# Side-chain swaps in a minibinder for a Sphingobacterium NTF2 family protein

The target is a nuclear transport factor 2 (NTF2) family protein from Sphingobacterium.

Target sequence: MTTMNYSIAIIQAIHTFVNAADTRNTFVLAAVMHDAYQNIQDGFFEQKGIFIFSKTRYIELIETKRFGGSPRTIKIESIDERGNIAIAKVILESELLHFSSNITLVNENSEWKILYNVPSIRKKS

Starting binder: DYPSLEEIIKEFIKRFKKLIKAYKEAKKKGDKKKAEKQFKKILKLLAATLFNILMSEKEEEKKK

Co-folded model of the target and the binder:
Amino acid sequence: MTTMNYSIAIIQAIHTFVNAADTRNTFVLAAVMHDAYQNIQDGFFEQKGIFIFSKTRYIELIETKRFGGSPRTIKIESIDERGNIAIAKVILESELLHFSSNITLVNENSEWKILYNVPSIRKKS
Amino acid sequence: DYPSLEEIIKEFIKRFKKLIKAYKEAKKKGDKKKAEKQFKKILKLLAATLFNILMSEKEEEKKK
């Protein structure tokens, strides 16, 4: 019982979020992100510490090619859906990086949007 | 586990019906601000749906 009964809308939102960033489609990316989006990660390139990026900042990083643009495979390990809040464990892999992300979504007005992304990122040997 | 074309279209129809209804109701009441907001949501839904259809076609090509 790994993924069979998860909401299609939640699965679509996760795939849209990842694929839009990977193709630098910032219009679609912004459409799937909640306005209060936060990206919370430990480290930013070679800098240590906690970095929190807003929706605007995350999109700017994609637009200026600081983030994104590399294709990633997507594996959704689990979705914990509790009414209008969902928390997904998602594994992403690009050519150079491995991502273990905790993604929080919220449903408002019958729309699932990405609210938080909390990645653990490591280089692939 | 990418959604199929059928699943994408079904979700689109469901959301589109709700947005069109809300748009028509705002227009009937003369609420220009709400009607404009609903129209923009419709445009966003169309763009996201087209994007998802193209991604689904790409995933189907990988299976060949």
């Amino acid at each position: 019982m790994t993924t069979m009964n998860y909401s299609i809308a939640i699965i679509q939102a996760i795939h849209t979020f990842v694929n839009a960033a990977d193709t630098r489609n910032t219009f679609v990316l912004a459409a799937v992100m909640h306005d209060a989006y936060q990206n919370i990660q430990d480290g930013f390139f070679e800098q240590k510490g906690i970095f929190i990026f807003s929706k605007t900042r995350y999109i700017e990083l994609i637009e200026t090619k600081r983030f994104g643009g590399s294709p990633r495979t997507i594996k959704i390990e689990s979705i914990d859906e509790r009414g209008n809040i969902a928390i997904a464990k998602v594994i992403l892999e690009s050519e150079l990086l491995h991502f273990s992300s905790n993604i929080t979504l919220v449903n408002e007005n019958s729309e699932w949007k990405i609210l938080y992304n909390v990645p653990s990122i490591r280089k692939k040997s | 586990d990418y959604p199929s074309l059928e699943e994408i279209i079904k979700e689109f129809i469901k959301r589109f019906k709700k947005l069109i209804k809300a748009y028509k109701e705002a227009k009937k009441k003369g609420d220009k601000k709400k009607a404009e907001k609903q129209f923009k949501k419709i445009l966003k839904l169309l763009a996201a749906t087209l994007f998802n259809i193209l991604m689904s076609e790409k995933e189907e090509e990988k299976k060949k």

All structures and binding effects here are model predictions, and experiments might show something different.

## 1. P3A

P3A is predicted to impair binding. The swap replaces a rigid proline in the binder's N-terminal loop with alanine. Neither the mutant nor the starting binder can be placed reliably on the target, so contacts offer no explanation.

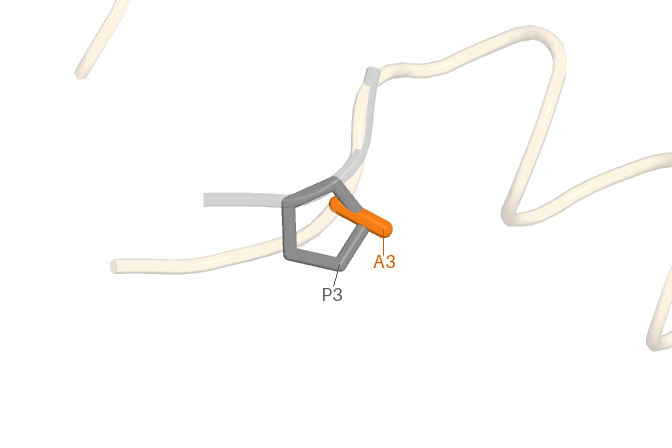
P3A with the old binder laid onto the new pose, in a scheme of gray for old side chains, orange for new and blue for target residues, none of which is close enough to appear here. Only one of the repeated predictions is pictured each time, with dashes for its possible hydrogen bonds; a bond that most other predictions lack is treated as absent in the text.

## 2. Y2F

Y2F leaves predicted affinity about the same. It removes a hydroxyl from an aromatic ring in the same loop, and the binding mode remains uncertain. The starting binder stays the parent sequence.

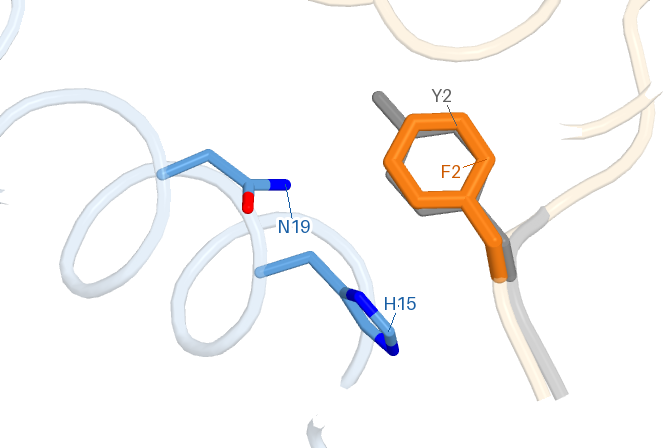
Y2F beside target H15 and N19.

## 3. F51Y

The F51Y mutant is a poorer predicted binder. The swap adds a hydroxyl to a ring on the binder's helix 2, but without a dependable pose for either version, the cause is unclear.

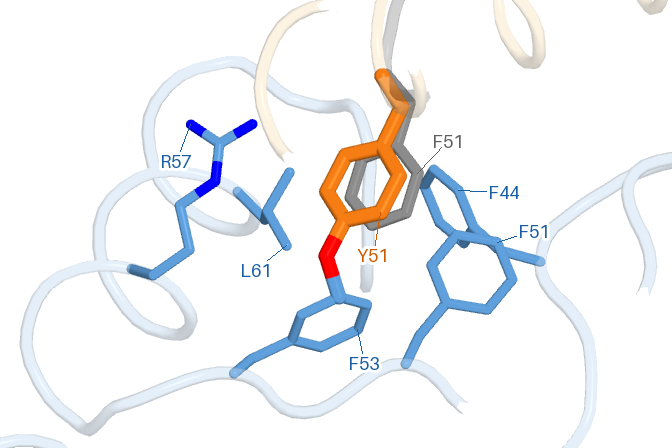
F51Y with the old binder laid onto the new pose, near target F44, F51, F53, R57 and L61.

## 4. Y2F+A22S+F51I

Y2F+A22S+F51I is expected to reduce affinity. Alongside the loop swap, helix 1 gains a polar serine and helix 2 trades a ring for a branched side chain. The pose is still unresolved, and no single swap can be blamed.

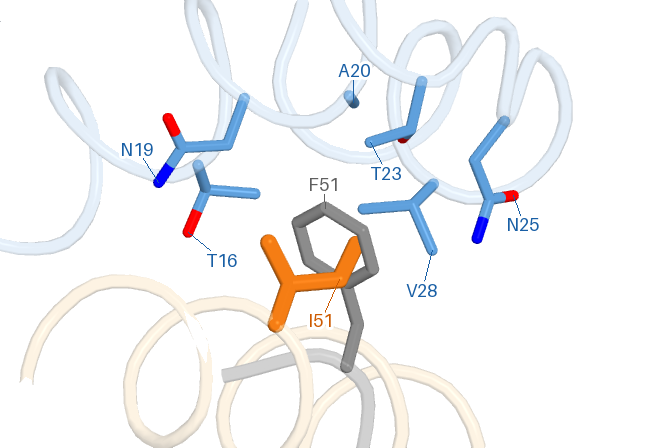
F51I near target T16, N19, A20, T23, N25 and V28.

## 5. K41R

K41R is predicted to improve binding. The binder now takes a defined position, with R41 on helix 2 forming a salt bridge to target E111. Arginine keeps lysine's positive charge but spreads it over a flat group with more hydrogen-bond donors, which may anchor it better against the carboxylate. This mutant becomes the parent sequence.

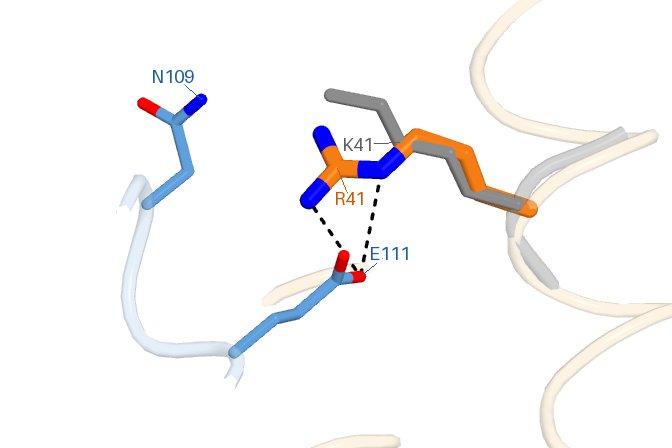
K41R with target N109 and E111.

## 6. K44E+A47R+F51W

Predicted affinity is far lower for K44E+A47R+F51W. In the parent sequence, binder K44 rests against target F27 and A31, binder A47 against F27, and binder F51 among target T16, N19, A20, N25 and V28. The mutant loses that defined pose. A reversed charge, a long cation and a larger ring could each disturb this face of helix 2, and their effects cannot be separated.

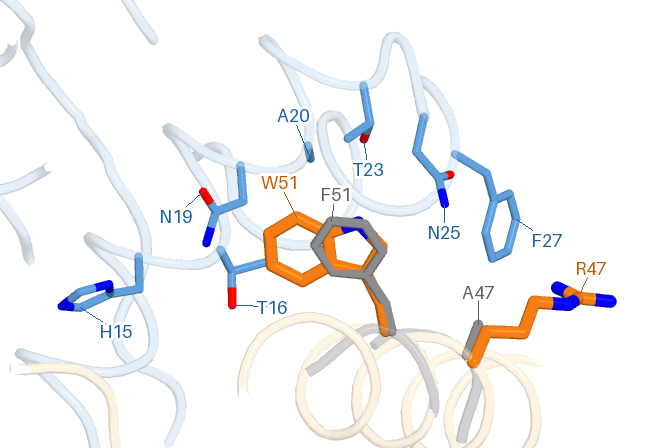
F51W and A47R, with the mutant laid onto the earlier pose, near target H15, T16, N19, A20, T23, N25 and F27.

## 7. D1F+I8F+F51W

D1F+I8F+F51W is predicted to bind much worse. Binder D1 previously grazes target M4, I11 and H15, and I8 on helix 1 grazes target Q12. With bulkier aromatics at all three positions, the placement becomes unreliable. F51W is shared with the previous mutant, which hints that tryptophan is too large for its site, though it is never tested alone.

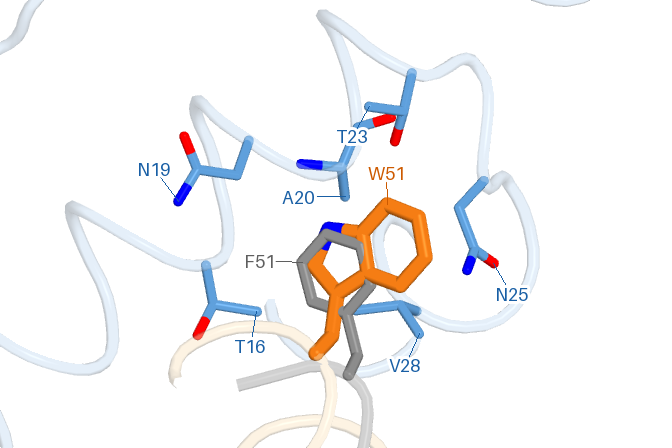
F51W among target T16, N19, A20, T23, N25 and V28.

## 8. M55D

M55D is expected to reduce affinity sharply. M55, on the binder's helix 2, lies against target N19, whereas the mutant has no trustworthy pose. Aspartate is short, charged and less favorable in a helix, so it probably cannot stand in for methionine's flexible, nonpolar surface.

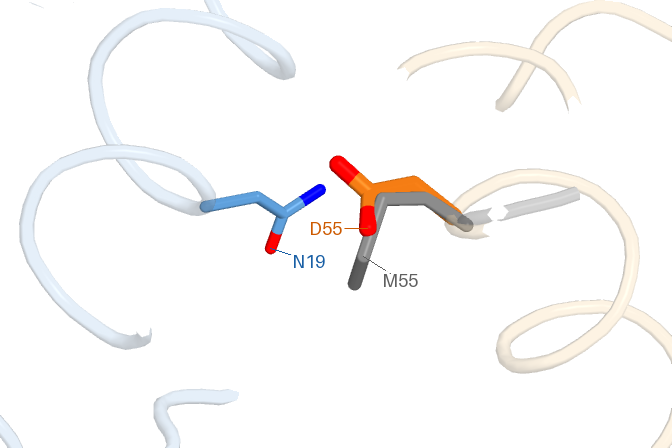
M55D near target N19, with the mutant laid onto the earlier pose.

## 9. F51Y

On the K41R parent sequence, F51Y gives a far poorer predicted binder. Phenylalanine nestles among target T16, N19, A20, N25 and V28, and adding just a hydroxyl leaves the pose unresolved. Despite its polar residues, this site may offer the hydroxyl neither room nor a suitably placed partner.

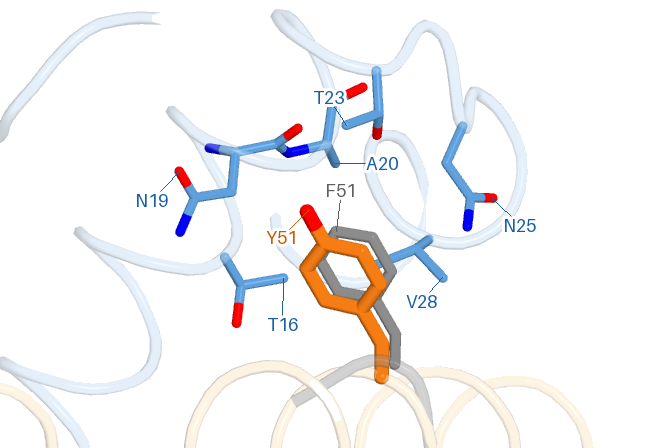
F51Y among target T16, N19, A20, T23, N25 and V28.

## 10. Y2F+R15Q+S56L

Y2F+R15Q+S56L is predicted to bind better. Binder F2 leans on target H15 as the tyrosine does. On helix 1, Q15 brushes target S110, where arginine has no lasting contact, while position 56 on helix 2 stays free of steady contacts. The backbone of binder D1 gains a hydrogen bond to target H15, and binder K18 loses one to target S110. These mixed changes do not single out a cause. All three swaps enter the parent sequence.

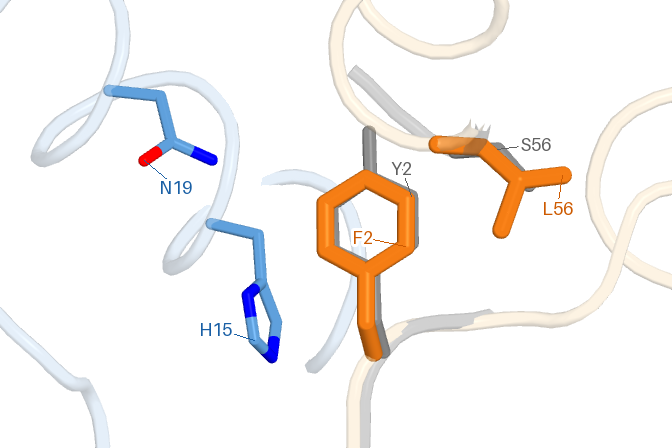
Y2F and S56L, with target H15 and N19.

## 11. F51L

Predicted affinity is lower with F51L. Leucine still meets target N19, A20 and V28 but gives up T16 and N25. It is hydrophobic enough to suit the site, yet apparently cannot cover it as a broad, flat ring does.

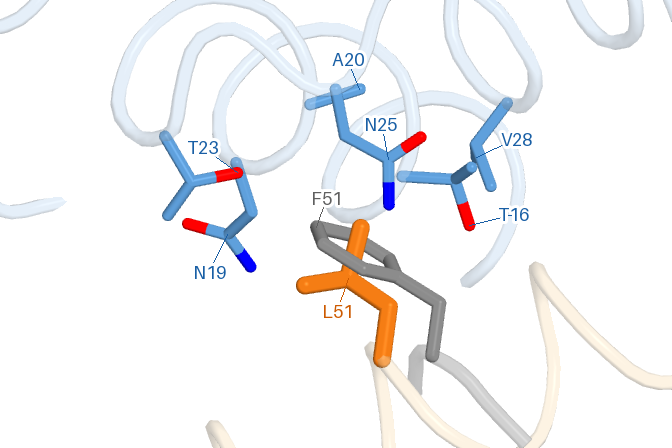
F51L among target T16, N19, A20, T23, N25 and V28.

## 12. F2H+R41S+K44I

F2H+R41S+K44I is predicted to impair binding. Binder H2 keeps the contact with target H15. However, R41's salt bridge to target E111 and its hydrogen bond to the target N109 backbone give way to serine's faint touch on E111. Binder I44 only skims target A31, against which lysine sits firmly, and binder A47 loses target F27. Losing the arginine's polar bonds is a plausible cause, though it is not isolated.

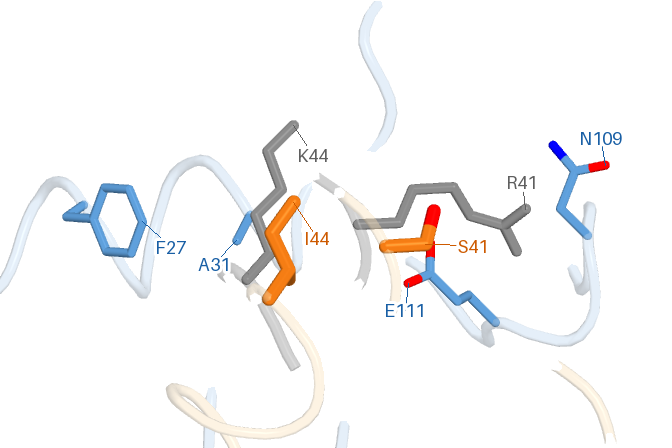
R41S and K44I with target F27, A31, N109 and E111.

## 13. L19M+A47M+F51Y

L19M+A47M+F51Y is a much poorer predicted binder. In the parent sequence, L19 on helix 1 grazes target E111, A47 meets target F27, and F51 fills its usual site. The mutant cannot be placed with confidence. F51Y alone has a similar effect on an earlier parent sequence, so little can be concluded about the methionines.

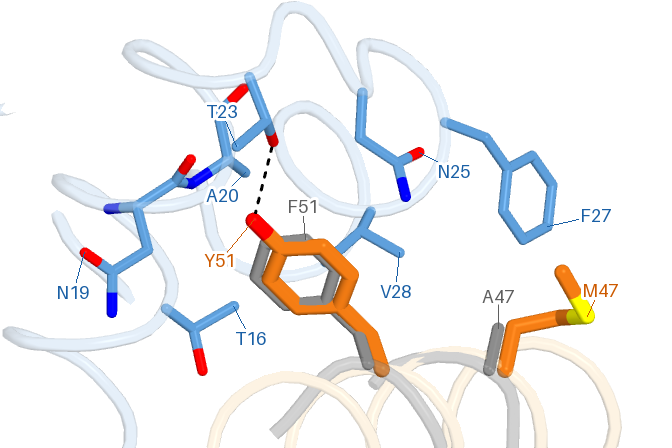
F51Y and A47M near target T16, N19, A20, T23, N25, F27 and V28.

## 14. I8V

The I8V mutant is predicted to bind worse. Both side chains make only glancing contact with target Q12, but target H15 loses its hydrogen bond to the binder's D1 backbone and its contact with binder P3. Isoleucine's extra carbon may help hold the N-terminal loop in position.

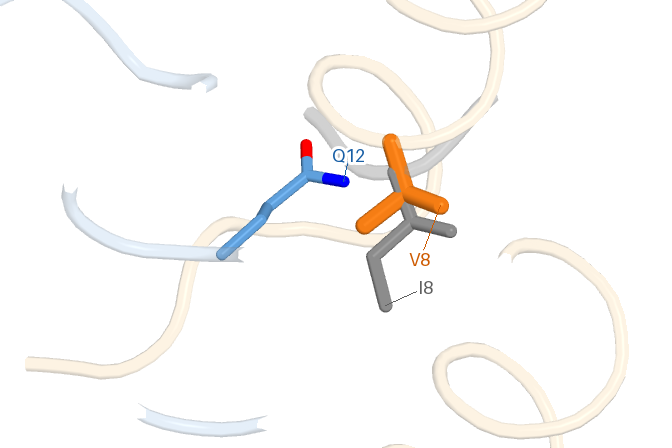
I8V beside target Q12.

## 15. A47G

A47G is expected to reduce affinity. Alanine's methyl group rests on target F27, while glycine only brushes target V28. Removing the methyl probably costs both a small hydrophobic contact and some stability in helix 2.

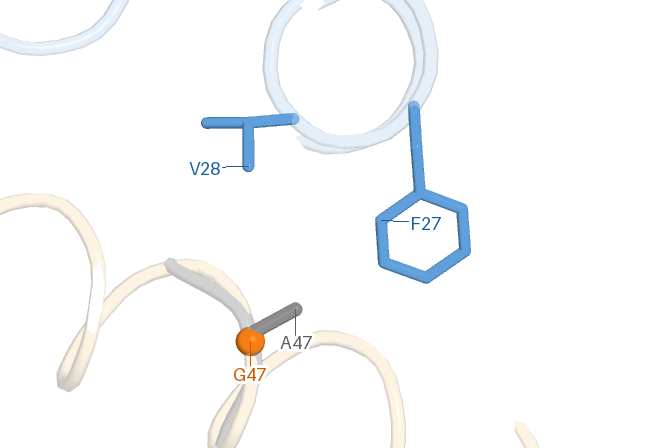
A47G with target F27 and V28.

## 16. F51R

Predicted affinity is far lower with F51R. The ring's fit among target T16, N19, A20, N25 and V28 is lost, along with any reliable pose. None of those residues is acidic, so arginine would likely bury a charge without compensation.

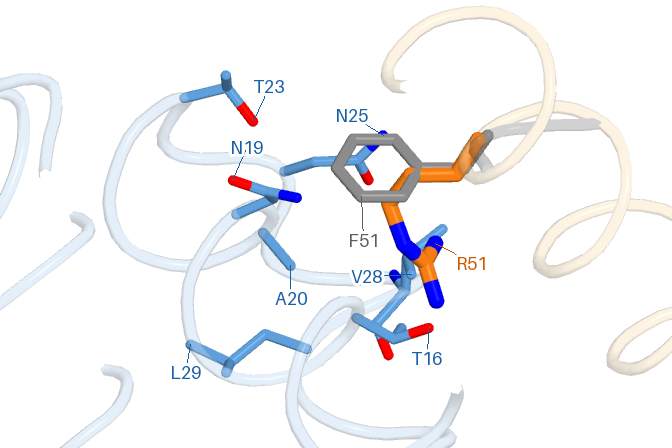
F51R, with the mutant laid onto the earlier pose, near target T16, N19, A20, T23, N25, V28 and L29.

## 17. E11L

E11L makes a better predicted binder. On helix 1, leucine lies against target A9 and Q12 just as glutamate does, but a nonpolar side chain probably suits the alanine methyl and glutamine's carbon stem better. Binder K18 also regains its hydrogen bond to target S110, and binder N52 settles against target Q12. The swap is carried forward.

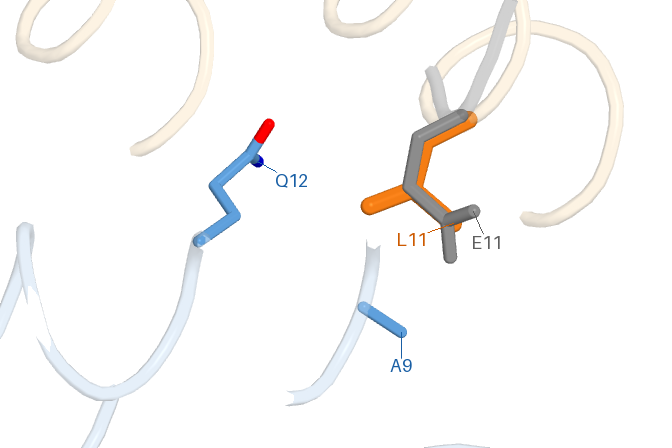
E11L with target A9 and Q12.

## 18. L19V+A48V

L19V+A48V is expected to enhance affinity. Shortening binder residue 19 removes its slight contact with target E111. On helix 2, A48 grazes only target V28, whereas valine also reaches lightly to Q12, T16 and A31. Filling that space may help, although neither swap is tested alone. Both join the parent sequence.

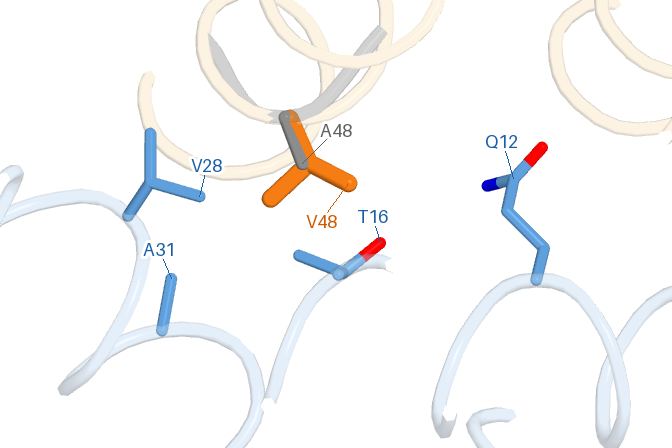
A48V among target Q12, T16, V28 and A31.

## 19. F51I

F51I is predicted to impair binding severely. Isoleucine keeps target N19 and V28 but loses T16, A20 and N25, and binder P3 loses target Q12. Closer contacts of binder V48 with target T16 and binder M55 with target H15 do not make up for this. The branched side chain appears to be a poor substitute for the ring's shape.

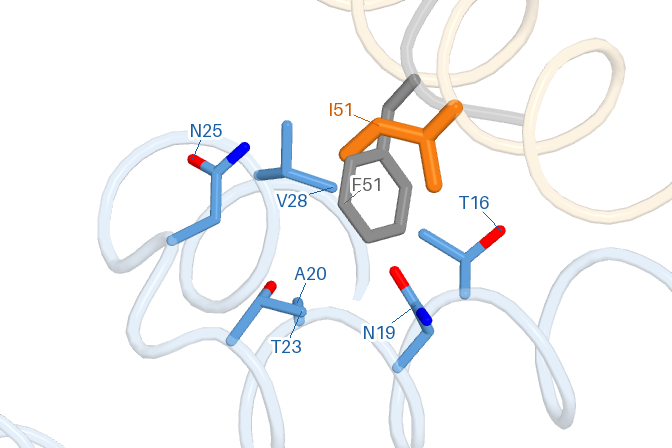
F51I among target T16, N19, A20, T23, N25 and V28.

## The resulting design

The best design is mutant 18, which carries Y2F+E11L+R15Q+L19V+K41R+A48V+S56L. It is predicted to bind far better than the starting binder, with a confidently modelled interface.

Final binder: DFPSLEEIIKLFIKQFKKVIKAYKEAKKKGDKKKAEKQFKRILKLLAVTLFNILMLEKEEEKKK

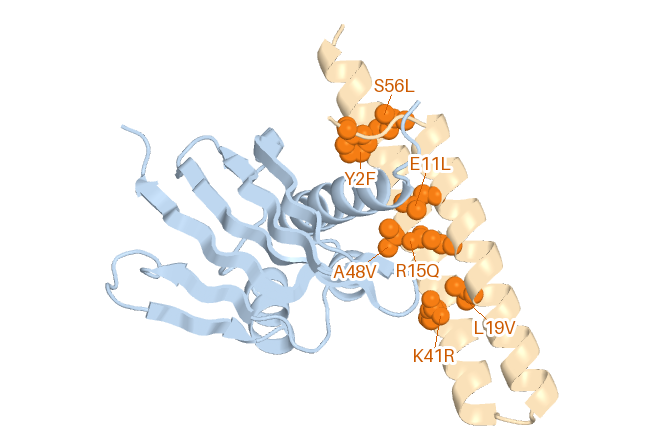
The final complex, with the target pale blue, the binder pale orange and side chains that differ from the start as orange spheres.

## What the predictions favor for this target

The predictions favor a binder whose helix 2 carries the core of the interface. Position 51 calls for phenylalanine, set among target T16, N19, A20, N25 and V28. Leucine, isoleucine, tyrosine and arginine each lower predicted affinity, and tryptophan is suspect. Position 41 favors arginine, which bonds to target E111 and the N109 backbone.

Around these anchors, the favored binder has alanine at 47 against target F27, methionine at 55 against N19, and lysine at 44 against A31. Binder N52 meets target Q12 and hydrogen-bonds to T16. Valine at 48 is compatible, though its own contribution is uncertain.

On helix 1, the predictions favor leucine at 11 over target A9 and Q12, and isoleucine over valine at 8. Binder E7 rests on target I8, and binder K18 hydrogen-bonds to target S110. In the binder's loop, F2 covers target H15 and P3 meets target I11 and Q12.

The clearest things to avoid are any of the tested replacements for binder F51, aspartate at 55 and glycine at 47, along with combinations that crowd helix 2's contact face or remove R41.